Client: What is the target, and where does the binder sit?

Consultant: It is a CAP domain-containing protein from Paenibacillus macquariensis, possibly just one domain of it. The site spans helices, strands and adjoining loops. Every structure and outcome here is a computer prediction, with nothing measured in a laboratory.

Client: The target sequence is: MNVQIHIGVKWRAYGENIAAGQTTPEEVTRVWMNSPGHRANILDPRFTDIGVGYVAGTATSQYRTYWTQLFIQKP

The starting nanobody, numbered sequentially rather than by an antibody scheme, is: QVQLQESGGGLVQAGGSLRLSCAASGRTSGIVIMAWFRQTPGKEREFVAAILLSDGSTLYADSVKGRLTISRGNAKNTVSLQMNVLKPDDTAVYYCAAFRDTPETFRRYWGQGTQVTVSS

Each variant is compared with the incumbent, the best design so far. What does p.Leu52Gln do in the binder's CDR2?

Consultant: Predicted affinity is far lower. Leu52 rests against the target's Arg30 and Met33, and with glutamine no reliable complex emerges. A polar amide probably suits that methionine poorly.

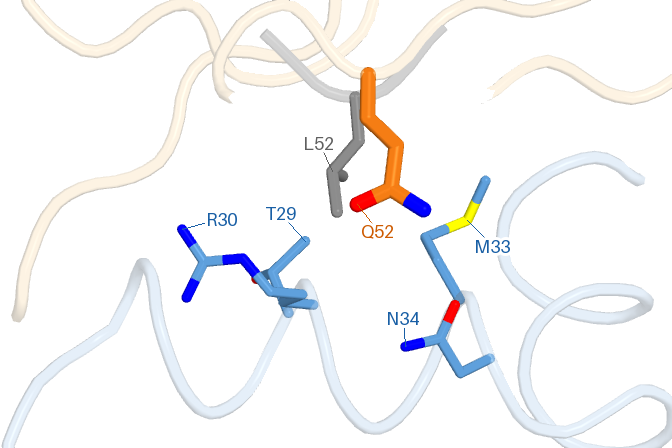
Substitution p.Leu52Gln near target Arg30 and Met33, with the old side chain gray, the new one orange and target residues blue. In every panel, a dashed line is a polar contact in that particular model; some don't hold up in repeat predictions, and the text doesn't count them.

Client: And p.Thr102Asp, in CDR3?

Consultant: It is predicted to be very harmful. Thr102 only grazes the target's Pro25, so lost contact hardly explains why the binding mode becomes uncertain. The charge may disturb the loop.

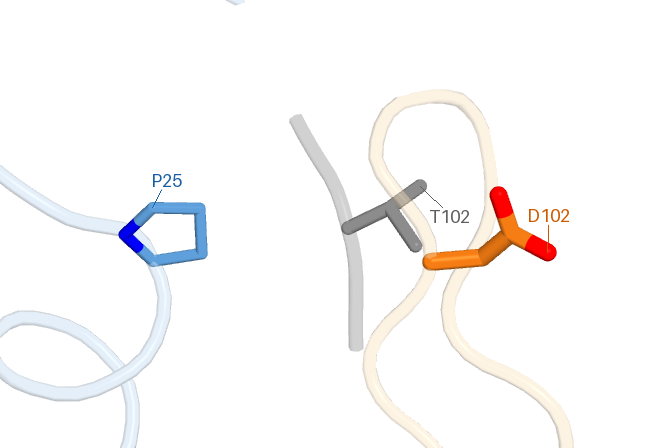
Substitution p.Thr102Asp beside target Pro25.

Client: What about p.Phe106Met, further along CDR3?

Consultant: It is expected to reduce affinity sharply. Phe106 lies against the target's Ile42 and Ile50. Methionine is also hydrophobic but yields no dependable placement, suggesting the ring's shape matters.

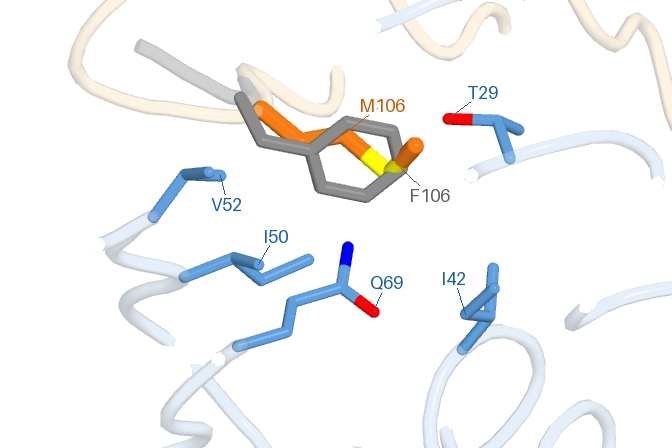
Substitution p.Phe106Met near target Ile42 and Ile50.

Client: And p.Phe106Thr?

Consultant: This too is predicted to bind much worse. The model cannot settle on a complex, plausibly because small, polar threonine leaves those isoleucines uncovered.

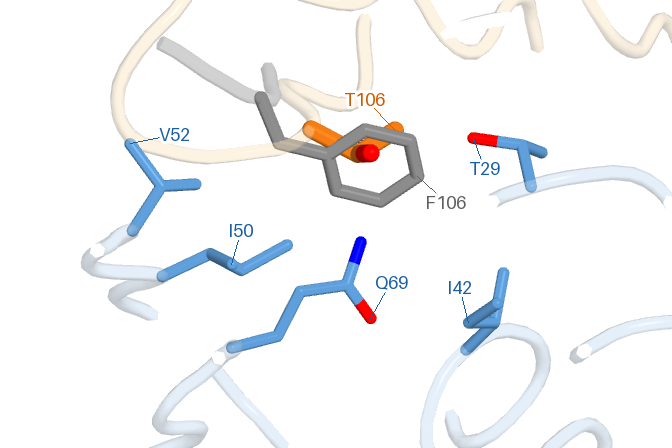
Substitution p.Phe106Thr, overlaid on the incumbent's pose, near target Ile42 and Ile50.

Client: How does p.Ile33Trp fare in CDR1?

Consultant: Predicted affinity is much lower. The binder's Ile33 fits against the target's Thr29 and Met33. Tryptophan gives no trustworthy arrangement and may be too bulky for this helix face.

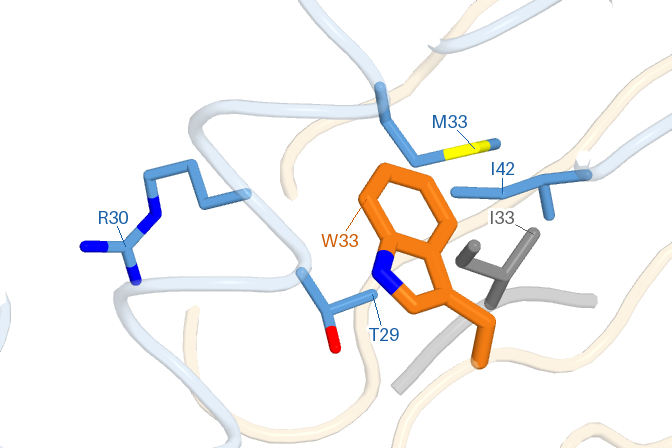
Substitution p.Ile33Trp near target Thr29 and Met33.

Client: What about p.Pro103Tyr in CDR3?

Consultant: It is expected to enhance affinity, and becomes the incumbent. Proline touches only the target's Pro25. Tyrosine keeps that contact, reaches Tyr54 and Trp67, and hydrogen-bonds to the backbone of Thr23. A ring with a hydroxyl seems well matched to aromatic neighbors beside exposed backbone. The binder's Phe106 also gains target Gln69.

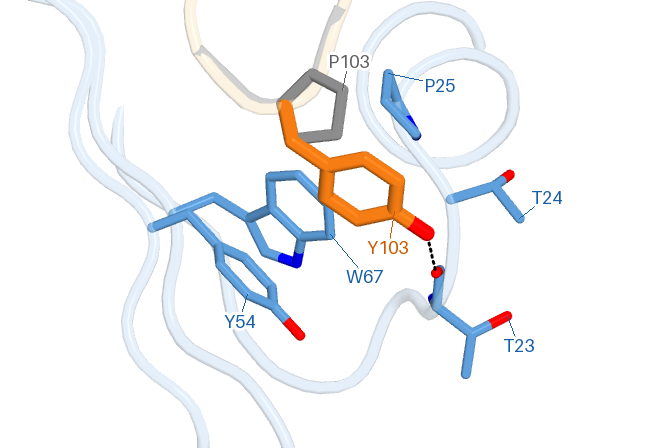
Substitution p.Pro103Tyr among target Thr23, Pro25, Tyr54 and Trp67.

Client: With Tyr103 in place, what does p.Phe99Leu do in CDR3?

Consultant: It is predicted to be strongly harmful. Phe99 leans on the target's Ile42, and leucine leaves the docking unresolved. The smaller side chain probably underfills this hydrophobic spot.

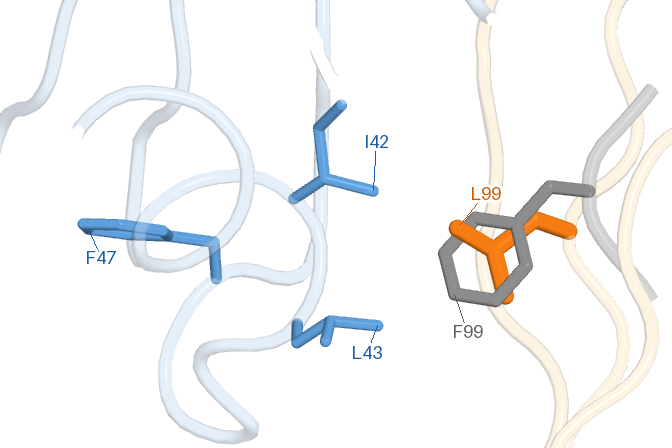
Substitution p.Phe99Leu near target Ile42 and Leu43.

Client: And p.Tyr103Asn?

Consultant: That variant is predicted to bind worse. Asparagine retains the target's Trp67 but loses Pro25, Tyr54 and the Thr23 hydrogen bond. It appears too short to span them.

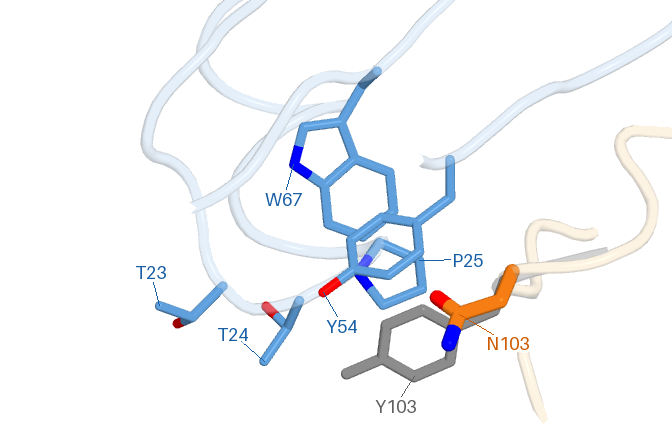
Substitution p.Tyr103Asn near target Thr23, Tyr54 and Trp67.

Client: What happens with p.Val32Gln in CDR1?

Consultant: Predicted affinity is higher, so Gln32 joins Tyr103 in the incumbent. Valine touches the target's Glu26 and Thr29, glutamine only Glu26. A polar group may suit that acidic neighbor, but the contacts don't explain the gain.

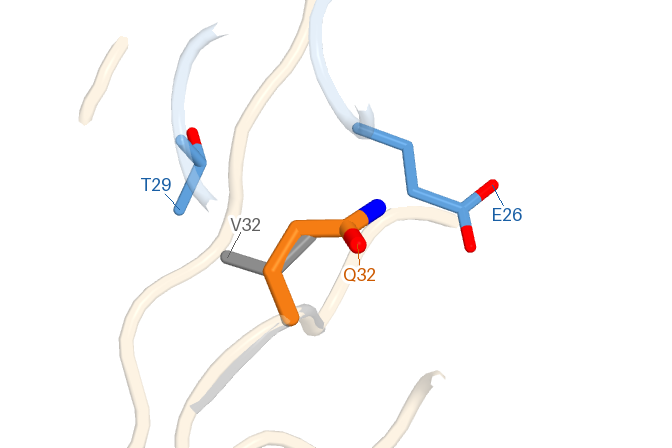
Substitution p.Val32Gln beside target Glu26 and Thr29.

Client: And p.Asp101Leu in CDR3?

Consultant: It is predicted to be helpful and is carried forward. Leucine gives up aspartate's hydrogen bond to the target's Thr29, keeps Pro25 and reaches Val52, suggesting this spot prefers a hydrophobic group to a charge. Elsewhere, binder Gln32 gains target Thr29, Tyr103 nestles against Thr23, and Phe106 gains Gly51. Binder Ser54 loses target Glu26, and Arg108 loses its hydrogen bond to the Asp44 backbone.

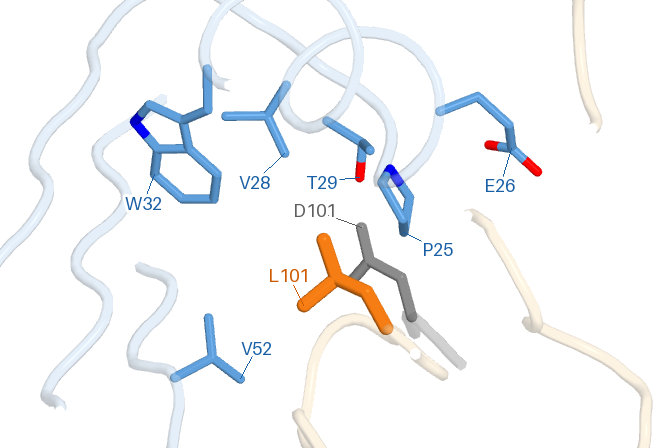
Substitution p.Asp101Leu among target Pro25, Thr29 and Val52.

Client: What about p.Thr105Tyr, also in CDR3?

Consultant: It is predicted to be harmless, with no real gain, so Thr105 stays. Either side chain merely brushes the target's Val52, leaving the ring little to do.

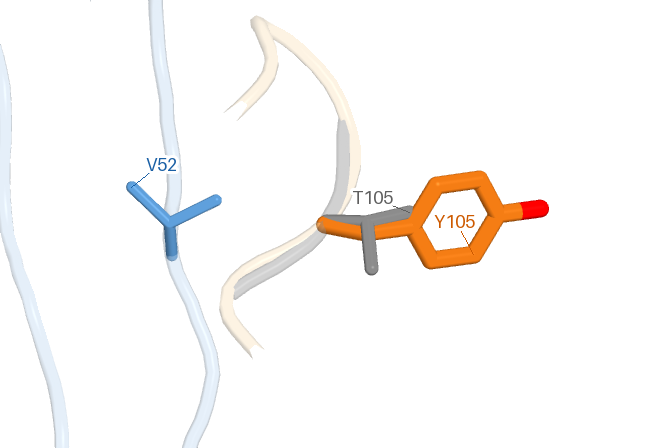
Substitution p.Thr105Tyr beside target Val52.

Client: Suppose we revert position 32 with p.Gln32Val?

Consultant: Predicted affinity is about the same, and Gln32 stays. Valine keeps the target's Thr29 but drops Pro25 and Glu26. Binder Ser54 picks up Glu26, while Phe99 loses target Leu43. Glutamine's earlier advantage may depend on context, since Leu101 is now present.

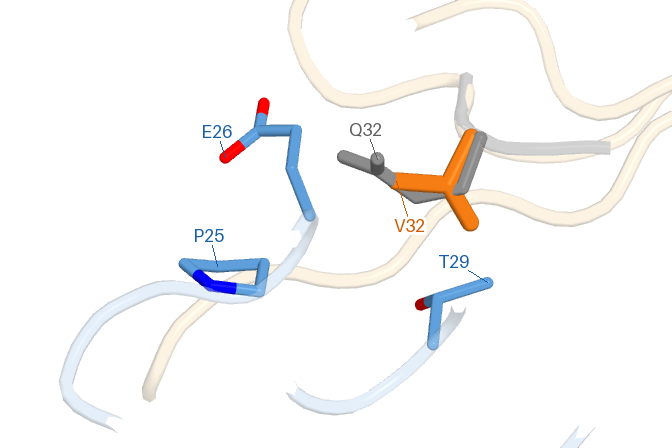
Substitution p.Gln32Val near target Pro25, Glu26 and Thr29.

Client: And the reversion p.Tyr103Pro?

Consultant: It is expected to reduce affinity. Proline now touches the target's Tyr54 and Trp67 but lacks tyrosine's contacts with Pro25 and Thr23, including the hydrogen bond. Reaching the aromatic pair is apparently not enough.

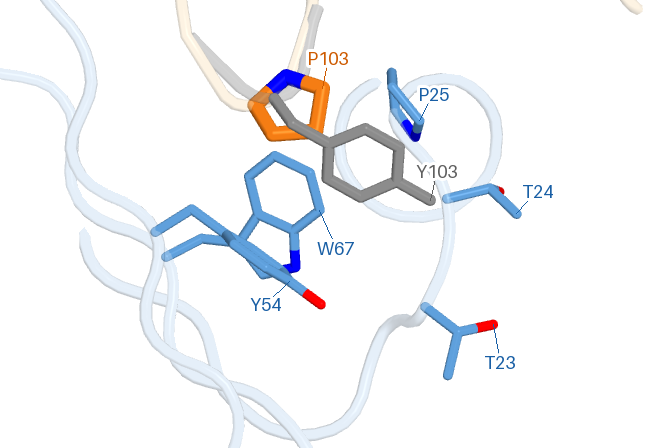
Substitution p.Tyr103Pro among target Thr23, Pro25, Tyr54 and Trp67.

Client: How about p.Tyr103Met?

Consultant: It is predicted to bind worse. Methionine also holds the target's Tyr54 and Trp67 while losing Thr23 and Pro25. A flexible hydrophobic chain seems a poor stand-in for the ring and hydroxyl.

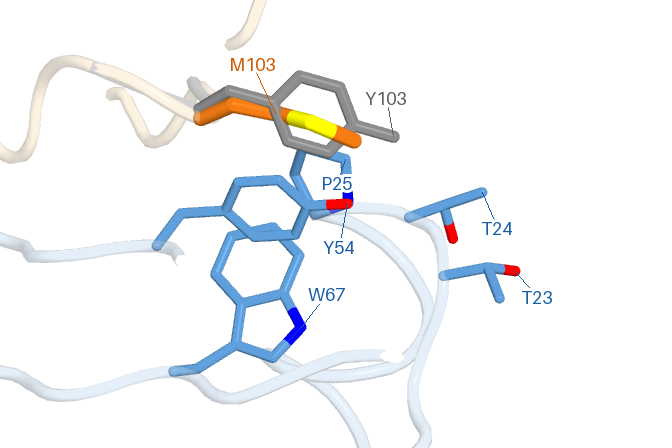
Substitution p.Tyr103Met among target Thr23, Pro25, Tyr54 and Trp67.

Client: What does p.Leu101Ile do?

Consultant: Predicted affinity is lower. Isoleucine meets the target's Thr29 instead of Pro25 and Val52, perhaps because it branches closer to the backbone. Binder Arg108 regains its bond to target Asp44, but Tyr103 fits less closely against Thr23 and Phe106 loses Gly51.

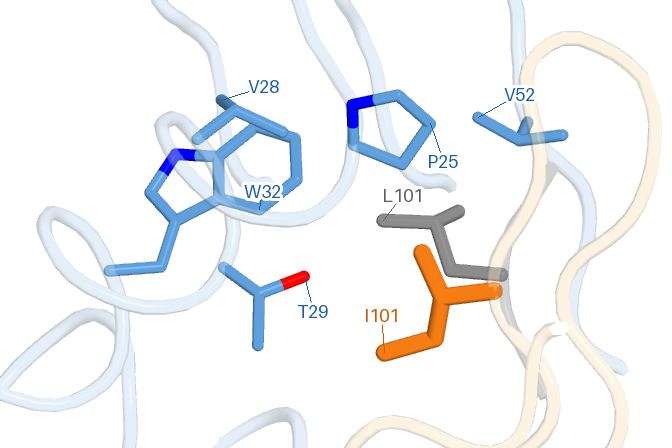
Substitution p.Leu101Ile among target Pro25, Thr29 and Val52.

Client: And p.Leu101Val?

Consultant: It is predicted to be harmful. Valine keeps the target's Pro25 but falls short of Val52. Binder Phe99 loses target Leu43, and Phe106 loses Gly51 and Phe71. A new salt bridge from binder Asp55 to target Arg30 apparently cannot compensate.

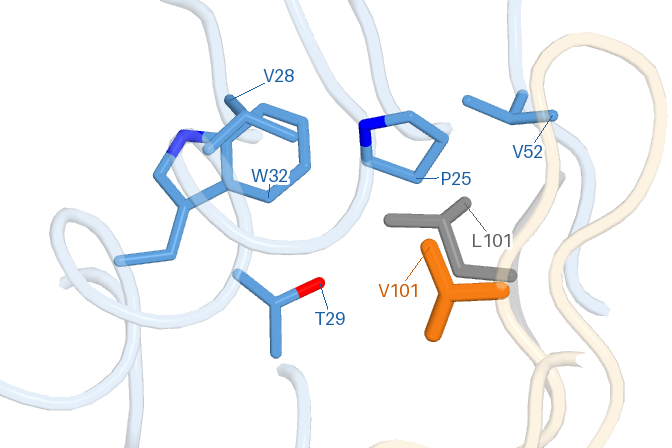
Substitution p.Leu101Val near target Pro25 and Val52.

Client: What about p.Thr105Ser?

Consultant: Predicted affinity is essentially unchanged, and the incumbent stands. Serine, like threonine, only skims the target's Val52, so this position seems to contribute little.

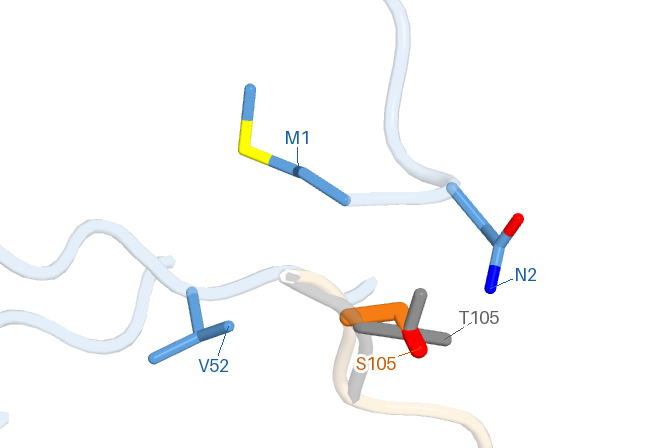
Substitution p.Thr105Ser near target Val52.

Client: How does p.Phe106Trp fare?

Consultant: It is expected to reduce affinity. By now Phe106 contacts the target's Ile42, Ile50, Gly51, Val52, Gln69 and Phe71. Tryptophan keeps most of these but trades Ile50 for Asp49, with which it forms a hydrogen bond. Binder Arg108 regains target Asp44, while Phe99 loses Leu43. The larger ring probably upsets a close fit.

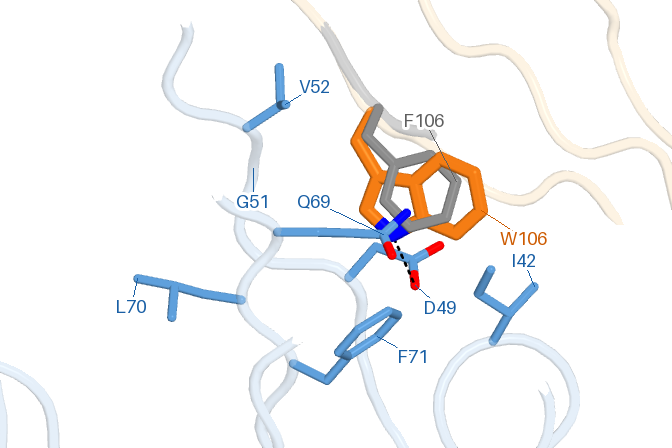
Substitution p.Phe106Trp among target Ile42, Asp49, Val52 and Phe71.

Client: And p.Tyr103Glu?

Consultant: That variant is predicted to bind worse. Glutamate touches the target's Tyr54 and Trp67 but loses Pro25 and Thr23. Its carboxylate cannot donate tyrosine's hydrogen bond and probably suits the aromatic surface poorly.

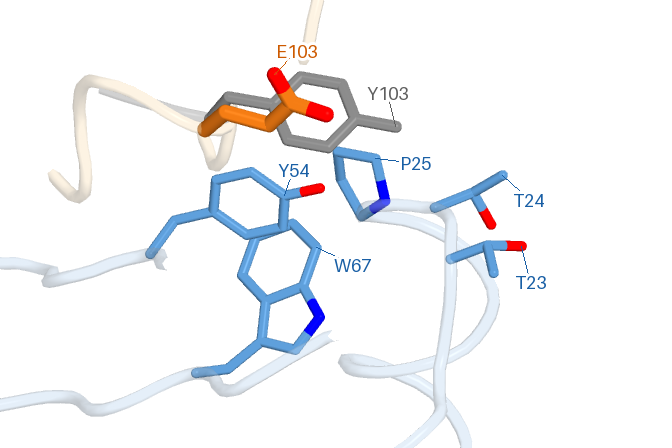
Substitution p.Tyr103Glu among target Thr23, Pro25, Tyr54 and Trp67.

Client: Which design comes out best overall?

Consultant: The one carrying p.Val32Gln, p.Asp101Leu and p.Pro103Tyr. It is predicted to bind far better than the start, with a confidently modelled interface.

Its sequence is: QVQLQESGGGLVQAGGSLRLSCAASGRTSGIQIMAWFRQTPGKEREFVAAILLSDGSTLYADSVKGRLTISRGNAKNTVSLQMNVLKPDDTAVYYCAAFRLTYETFRRYWGQGTQVTVSS

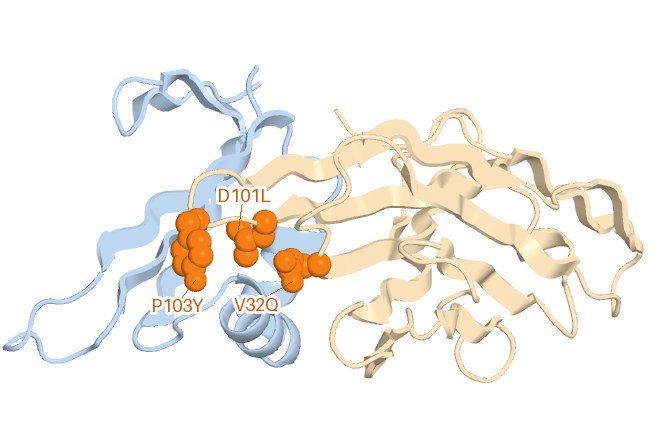
The final complex, with the target pale blue, the binder pale orange and the side chains that differ from the start as orange spheres.

Client: So what does this target want from a binder?

Consultant: The predictions favor a hydrophobic, aromatic CDR3. They favor Phe99 against the target's Ile42 and Leu43, Leu101 spanning Pro25 and Val52, and Phe106 between Ile42 and the strands. At 103 they favor tyrosine, which meets the target's Tyr54 and Trp67 while hydrogen-bonding to the Thr23 backbone. Binder Ile33 and Leu52 are best kept as aliphatic cover for target Met33, though each faces only one alternative here.

Binder position 105 looks tolerant, and 32 accepts glutamine or valine once Leu101 is present. Framework residues meet the target's Leu43, Pro45 and Arg46, but their importance is untested.

The predictions argue against acidic residues at binder positions 101 to 103, beta-branching at 101, tryptophan at 33 or 106, glutamine at 52, and smaller replacements for either CDR3 phenylalanine. They also discourage trading a close hydrophobic fit for an extra hydrogen bond or salt bridge.